A tryptophan on a loop, just beyond a greasy helical stretch, marks this site on the target, a strictosidine synthase family protein from Pseudomonadota. The binder is a 70-residue minibinder with three helices. All structures and effects described here come from a structure prediction model, not from measurement, and real binding may differ.

Target sequence: MKAPVVRRVAGPAAGFFVAAVAYFCFWPVPVEPVSWVAQVPPGYVGAHAPNHLLSGLRRIDIGTEHGPEHMAIGPDGKLYAAMTSGNLVRMNLDGAKQEVFANTGGRVLGFAFDAGGRMVVADAMKGLLAIDSEGGVSLLTDRVSTNDPIVYANSVATGPDGTIYFTESSTRFAPADWGGTYEASVLDIIEQSATGRVLAFDPASRQARIVAHGLSFANGIALSSDGLNLFVNETGRYRIWTIDARANDIDVQSGSPQARILLDNLPGYPDNLLRGRDGRIWVGLFRPRNPAADSLAQRPFFRKILLRLPRSFLPTGKPYGHVFAIDEKGNVVRDLQDPDGTYPGTTGATETADRLYIHSLSAPAIGWVPR

Starting binder: MEKKYTMKEYFNNPDLRKEETEKRGILALKGFAALLKALETDDEGEREKYFKKFKSLSKEFIKLLKKYIK

Here is the predicted structure of the unmutated complex.
Amino acid sequence: MKAPVVRRVAGPAAGFFVAAVAYFCFWPVPVEPVSWVAQVPPGYVGAHAPNHLLSGLRRIDIGTEHGPEHMAIGPDGKLYAAMTSGNLVRMNLDGAKQEVFANTGGRVLGFAFDAGGRMVVADAMKGLLAIDSEGGVSLLTDRVSTNDPIVYANSVATGPDGTIYFTESSTRFAPADWGGTYEASVLDIIEQSATGRVLAFDPASRQARIVAHGLSFANGIALSSDGLNLFVNETGRYRIWTIDARANDIDVQSGSPQARILLDNLPGYPDNLLRGRDGRIWVGLFRPRNPAADSLAQRPFFRKILLRLPRSFLPTGKPYGHVFAIDEKGNVVRDLQDPDGTYPGTTGATETADRLYIHSLSAPAIGWVPR
Amino acid sequence: MEKKYTMKEYFNNPDLRKEETEKRGILALKGFAALLKALETDDEGEREKYFKKFKSLSKEFIKLLKKYIK
Repeated sequence: MKAPVVRRVAGPAAGFFVAAVAYFCFWPVPVEPVSWVAQVPPGYVGAHAPNHLLSGLRRIDIGTEHGPEHMAIGPDGKLYAAMTSGNLVRMNLDGAKQEVFANTGGRVLGFAFDAGGRMVVADAMKGLLAIDSEGGVSLLTDRVSTNDPIVYANSVATGPDGTIYFTESSTRFAPADWGGTYEASVLDIIEQSATGRVLAFDPASRQARIVAHGLSFANGIALSSDGLNLFVNETGRYRIWTIDARANDIDVQSGSPQARILLDNLPGYPDNLLRGRDGRIWVGLFRPRNPAADSLAQRPFFRKILLRLPRSFLPTGKPYGHVFAIDEKGNVVRDLQDPDGTYPGTTGATETADRLYIHSLSAPAIGWVPR
Repeated sequence: MEKKYTMKEYFNNPDLRKEETEKRGILALKGFAALLKALETDDEGEREKYFKKFKSLSKEFIKLLKKYIK
């Protein structure tokens, strides 16, 4: 009896097995992953030893809005927040008088105010924009040159001479073409082709130039106090760079003396990078590192398989709230954590005299702690 | 008859990507489970039940794979 049954099953089983192997091993995916070395995750040790300084985080109700991914204080003293809805909402510092200031029709991931009080905006769909005090939106640039479009603007910092520095997270995975900012970031980080760039825009000439390239998902950006250096988060490789602001299209992967690692081997994915008070520069880690993902860093074939697995099989870590501050030498001078992750996806922090406002990918409130 | 998608069309639609990737993976797992049950049982009726289930799941899995070939 068993031999005839085995013969009847063997043909269909072989066909199914071949189809399944063909799918998991060879199904087309849009990434060509690059082998790289992920350092062993440090865990929560030393300067990042576990604490609960964000666990008592207070909340400002924002109604139906959510995901205040980037916040800054405007020239009017109000708090401005870029929401997942696409709205830029402004309010008093206590959360009163909330109103929609602007909507770009794209997705604002970062903004800063220039010396004249204009909002300069990194819009992931539209490029580098300006917004006047009345909410009027205008294009600064959507390209470096005629044949070099900007397809994923992320973060922006304004210099004292009027130069606007901003990041392009990927030249490969435009959010407009790849399912939005989050989905495009997953493809870019899985690929690790390191197409992220640091760009500079001169408002007088209205020309853009490339400062640096070769970053795995270039993200938050800030100027050094003397304006000579840029601090830049590399989300996909868990580190912060110092880059000479006058550099001319250097490859950070080449060992150029104009780029050096400021702080390496972070325990999570760095997002925003914002100058605070008293020499502090605030960094958000929106998610802990995933050991399973790190173990595949040198295995491009298996990283392609991740895109073929059911979403329910993909390892996702528990939410973990984490923001920290560094000085300009990369020393950690503040470290605030919520290991339970009740305010999820902490992307950064905006510091005022009295409060630290915590940015979030997804939270239905604006979190803050007393300074 | 069945719509075929480019990779960009597929990946530029998060809901489609999530749904279709989940379906393919789950069909593969259920197919393996049905095959194993058909091989493990000593009861001829139960064996035939799981073999029919396996063949149905296998056909559905292969059909879904063809949806995206260009």

The binder's second and third helices lie along the target's nonpolar stretch from V9 to F24, while its first helix reaches target P28, P30 and W178. Each round mutates the parent sequence, the best design so far, and is compared with it.

What does I62->V do, given that the binder's I62, in helix 3, rests against target A19? The score is essentially unchanged, and the parent stays. Valine, one carbon shorter, makes no steady contact, which suggests that this touch on A19 is dispensable.

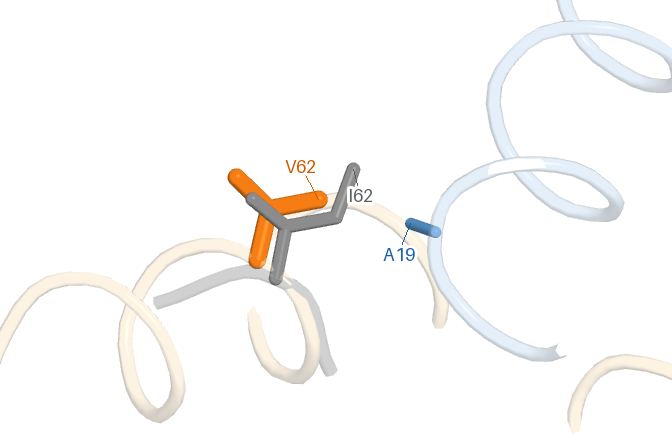
I62->V beside target A19, with the old side chain gray, the new one orange and target residues blue. Each close-up shows one of several predicted models, with close polar atoms joined by dashes; some don't hold up in repeat predictions, and the text doesn't count them.

In helix 2, the binder's E22 leans on target P310 and hydrogen bonds to the backbone of R311; how does E22->K fare? It is expected to hurt and is dropped. Lysine keeps neither contact. A carboxylate can accept a hydrogen bond from a backbone amide and lysine cannot, and positive charge may also be unwelcome near R311.

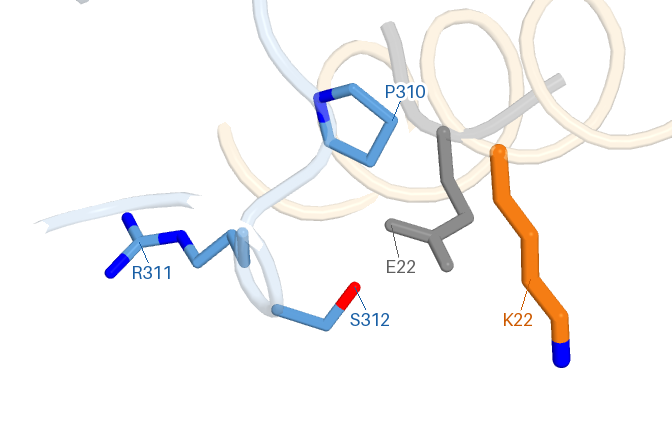
E22->K near target P310, R311 and S312.

Does K55->F matter, at a helix 3 position with no lasting target contact? The design scores about the same and is not kept. The ring settles against target V9 and P12, but the salt bridge from binder E48 to target R8 disappears, perhaps offsetting the gain.

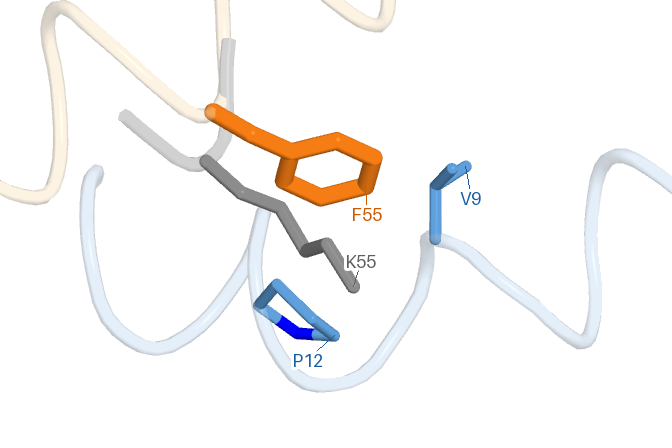
K55->F with target V9 and P12.

What follows from K18->R in helix 2, where the lysine lies against target R311? The mutant is superior by the score and becomes the parent. The arginine also lies against R311, putting two positive charges close together, so the contacts do not readily explain the gain. Flat guanidinium groups can stack despite their charge, which is one possibility.

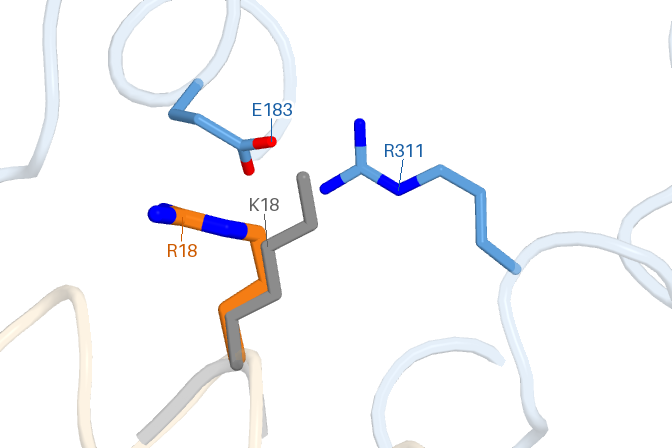
K18->R with target E183 and R311, the old binder laid onto the new pose.

How about A28->P/L65->E, where the helix 2 alanine touches target F24 and the helix 3 leucine touches A19, Y23 and W27? This pair is inferior by the score and is discarded. Proline reaches both F16 and F24, while glutamate keeps A19 and Y23 but loses W27. Proline may distort the helix, and a charge may suit this oily surface poorly; either could be responsible.

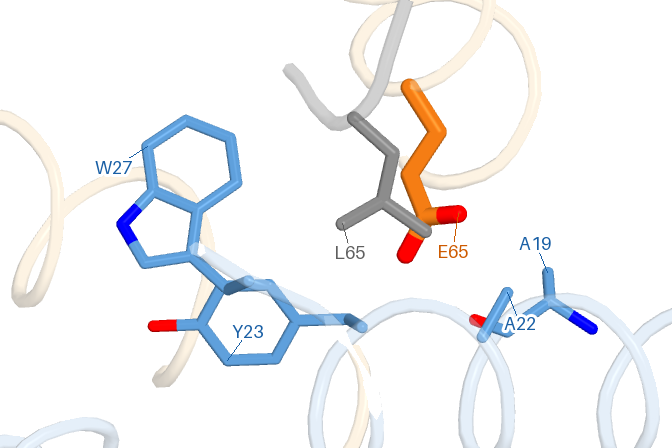
L65->E among target A19, A22, Y23 and W27.

What comes of N12->K/T21->N, when N12 in helix 1 has no steady partner in this parent and T21 in helix 2 sits against target R308? The combination is expected to hurt, so the parent stands. Lysine meets target D177 and W178, and asparagine keeps R308 while hydrogen bonding to Y23 and the backbone of L307. These gains do not explain the decline, though burying a polar amide can cost more than its hydrogen bonds repay.

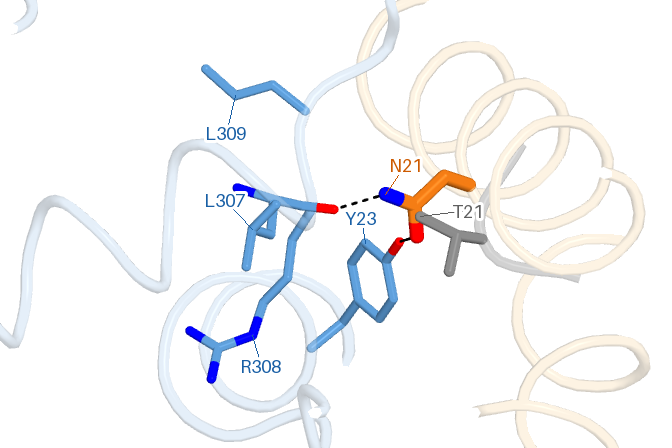
T21->N with target Y23, L307, R308 and L309.

Binder R24 lies along target Y23 and W27, and F32, also in helix 2, covers F16 and A20; what does R24->H/F32->W bring? The result is far inferior by the score and is rejected. The model cannot place the binder reliably, so no new contacts can be read. Histidine may lack arginine's reach, or tryptophan may be too bulky for the space.

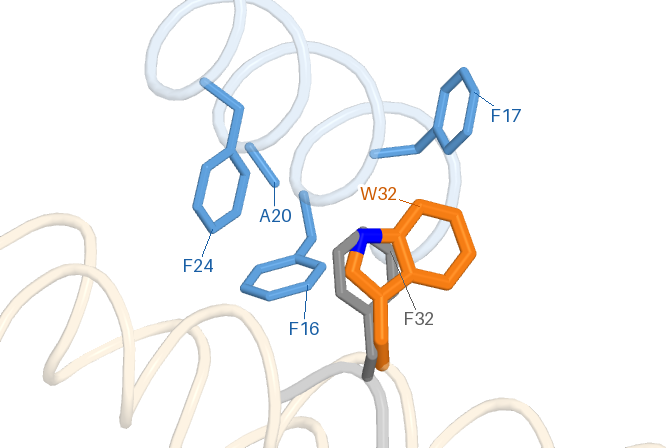
F32->W near target F16, F17, A20 and F24.

What is the effect of Y68->F, where the tyrosine near the end of helix 3 rests on target W27? The score hardly moves, and tyrosine stays. Phenylalanine makes the same contact, suggesting that the hydroxyl contributes little.

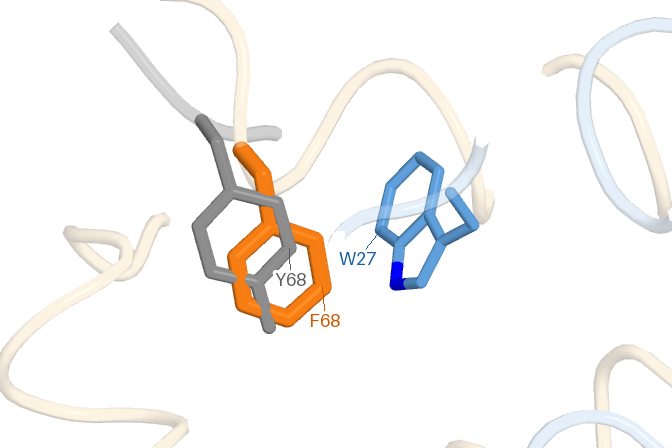
Y68->F against target W27.

Glycine in helix 2 only grazes target Y23, R308 and P310, so what does G25->S change? It comes out about level with the parent and is not adopted. Serine fits against target F24, L309 and P310, apparently finding room without a clear benefit in this sequence.

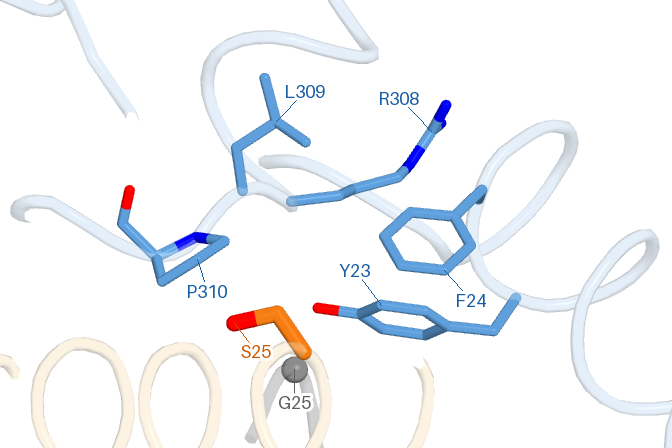
G25->S among target Y23, F24, R308, L309 and P310.

What happens with E44->Y/R47->T early in helix 3, where the glutamate brushes target R8 and the arginine touches V5? The score marks the pair as inferior, and it is set aside. Tyrosine merely skims target M1, threonine retains V5, and binder I62 loses A19. Removing an acid near R8, or placing a beta-branched residue in a helix, could account for the drop.

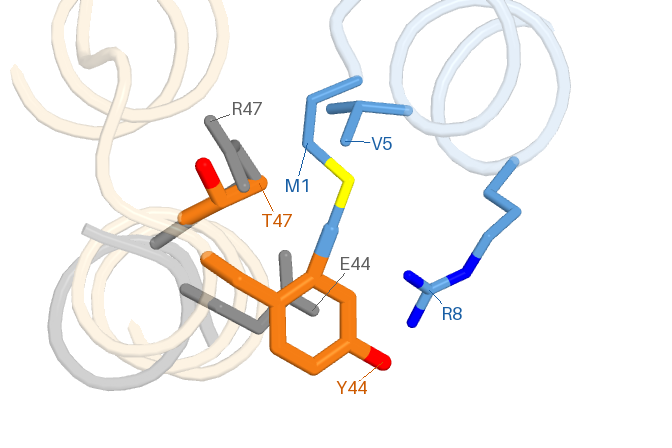
E44->Y/R47->T near target M1, V5 and R8.

How does the design take E22->P/R24->Y, replacing the glutamate that holds target P310 and R311 and the arginine that lies on Y23 and W27? It is expected to hurt badly and is abandoned. No trustworthy arrangement of the complex emerges. Proline removes the carboxylate and probably disturbs helix 2, while tyrosine may fit poorly in arginine's place; their shares cannot be separated.

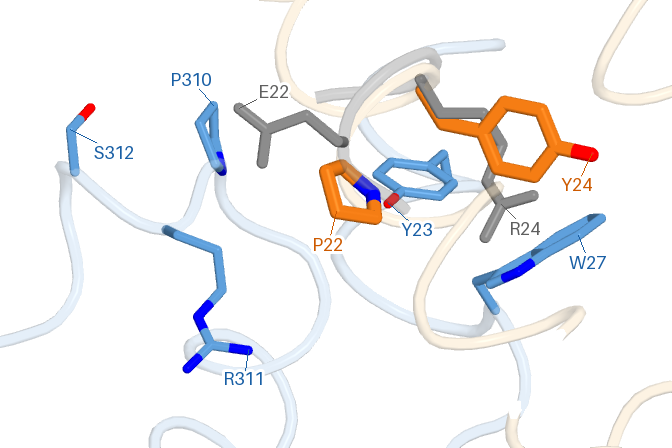
E22->P/R24->Y near target Y23, W27, P310, R311 and S312.

Does I69->F register, at the tip of helix 3 where isoleucine has no consistent target partner? It makes no real difference, and the parent is retained. Phenylalanine finds no partner either, so the position probably lies outside the interface.

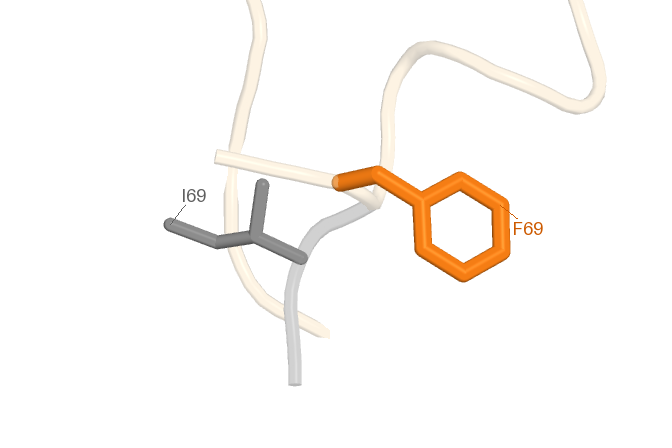
I69->F, with no target residue close enough to be drawn.

What about R18->N/S58->M, with the helix 2 arginine against target R311 and the helix 3 serine against F16? By the score this design is far inferior, and it goes no further. Its placement is too uncertain to yield contacts. Asparagine may be too short to stand in for arginine, or methionine may crowd F16.

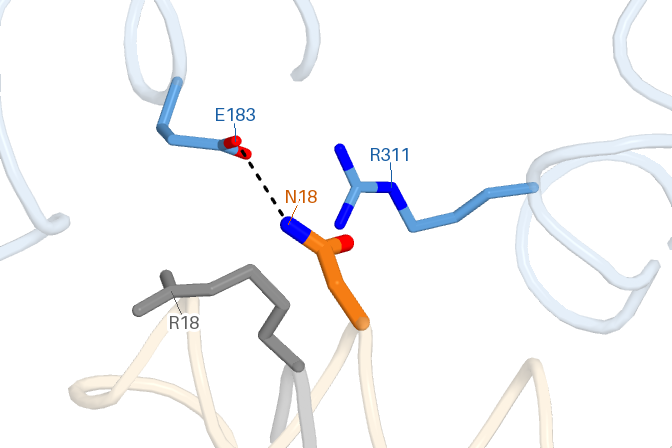
R18->N near target E183 and R311.

Where does F11->L/R47->A lead, when the helix 1 phenylalanine covers target P28, V29 and P30 and the helix 3 arginine touches V5? The pair is expected to help and joins R18 in the parent. Both smaller residues keep those contacts. Elsewhere, binder Y10 gains a hydrogen bond to target W27, R17 reaches P30 and L39 reaches V6. Leucine may let helix 1 settle differently, and alanine favors a helix more than the threonine tried earlier, but neither mutation can be credited alone.

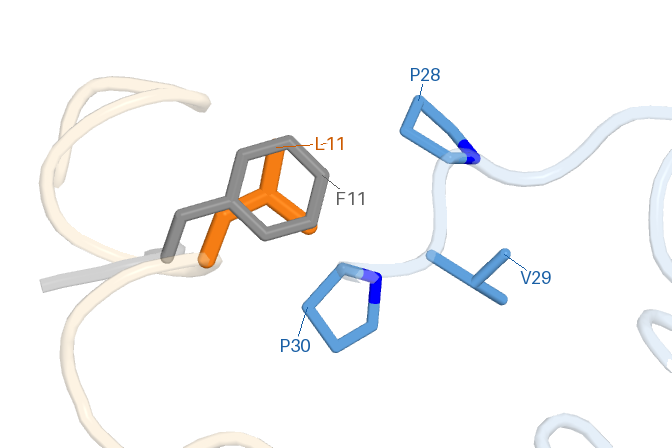
F11->L with target P28, V29 and P30.

In helix 2, R17 now touches target P30 and W178, and L35 touches V9 and A13; what does R17->Q/L35->R do? The score is much as before, so neither is carried forward. Glutamine keeps only P30, while arginine keeps both V9 and A13, presumably through the nonpolar part of its side chain. Both positions seem tolerant, unless opposing effects cancel.

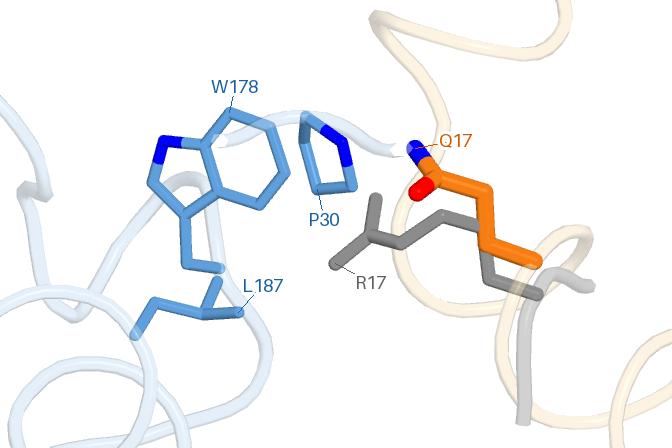
R17->Q near target P30, W178 and L187.

What results from N12->K/G25->S, where the helix 1 asparagine grazes target D177 and W178 and the helix 2 glycine grazes P310? This design is superior by the score and becomes the parent. Lysine lies on W178, serine nestles against F24, L309 and P310, and binder L29 gains P310, although P14 and R17 lose W178. Closer packing at P310 may contribute. Yet serine alone made no difference earlier, and lysine belonged to an inferior pair, so the gain may depend on the combination or on the changed parent.

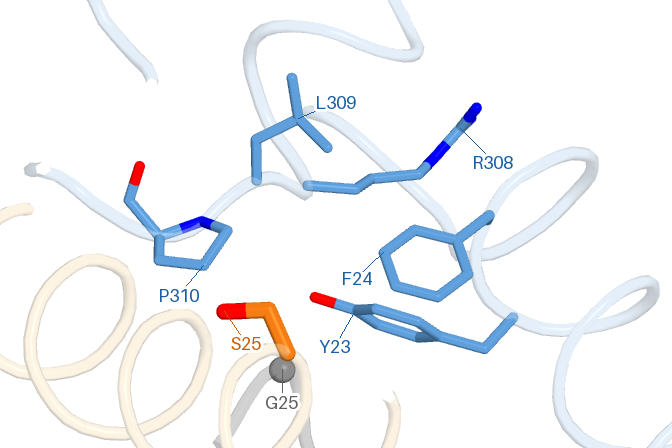
G25->S with target Y23, F24, R308, L309 and P310.

The best design overall carries F11->L/N12->K/K18->R/G25->S/R47->A. It is far superior to the start by the score, and its interface is predicted with confidence.

Final binder: MEKKYTMKEYLKNPDLRREETEKRSILALKGFAALLKALETDDEGEAEKYFKKFKSLSKEFIKLLKKYIK

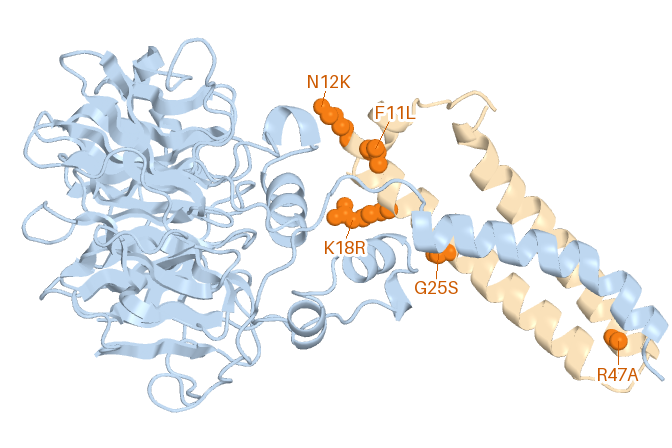
The whole final complex, with the target pale blue, the binder pale orange and side chains that differ from the start as orange spheres.

The predictions favor a broad nonpolar face against the target's helical stretch. Binder F32, F54 and F61 surround target F16, F51 covers V9, and L65 and Y68 meet W27, with either tyrosine or phenylalanine serving at 68. Most of this face is never mutated singly, so its importance is inferred from contacts. Small residues at binder positions 25, 28 and 58 fit against target F24 and F16, while L11 covers P28 to P30 and K12 lies on W178.

The clearest single-position preferences are for glutamate over lysine at binder position 22, where it bonds to the backbone of target R311, and arginine over lysine at 18, which in the final model forms a salt bridge with target E183. Binder R24, along target Y23 and W27, is also worth keeping, since both designs that replace it score far lower, though each has a second mutation. With the same caution, the predictions argue against proline in helix 2, an acid at 65 and added bulk at 32 or 58. A phenylalanine at 55 or 69 brings no predicted gain.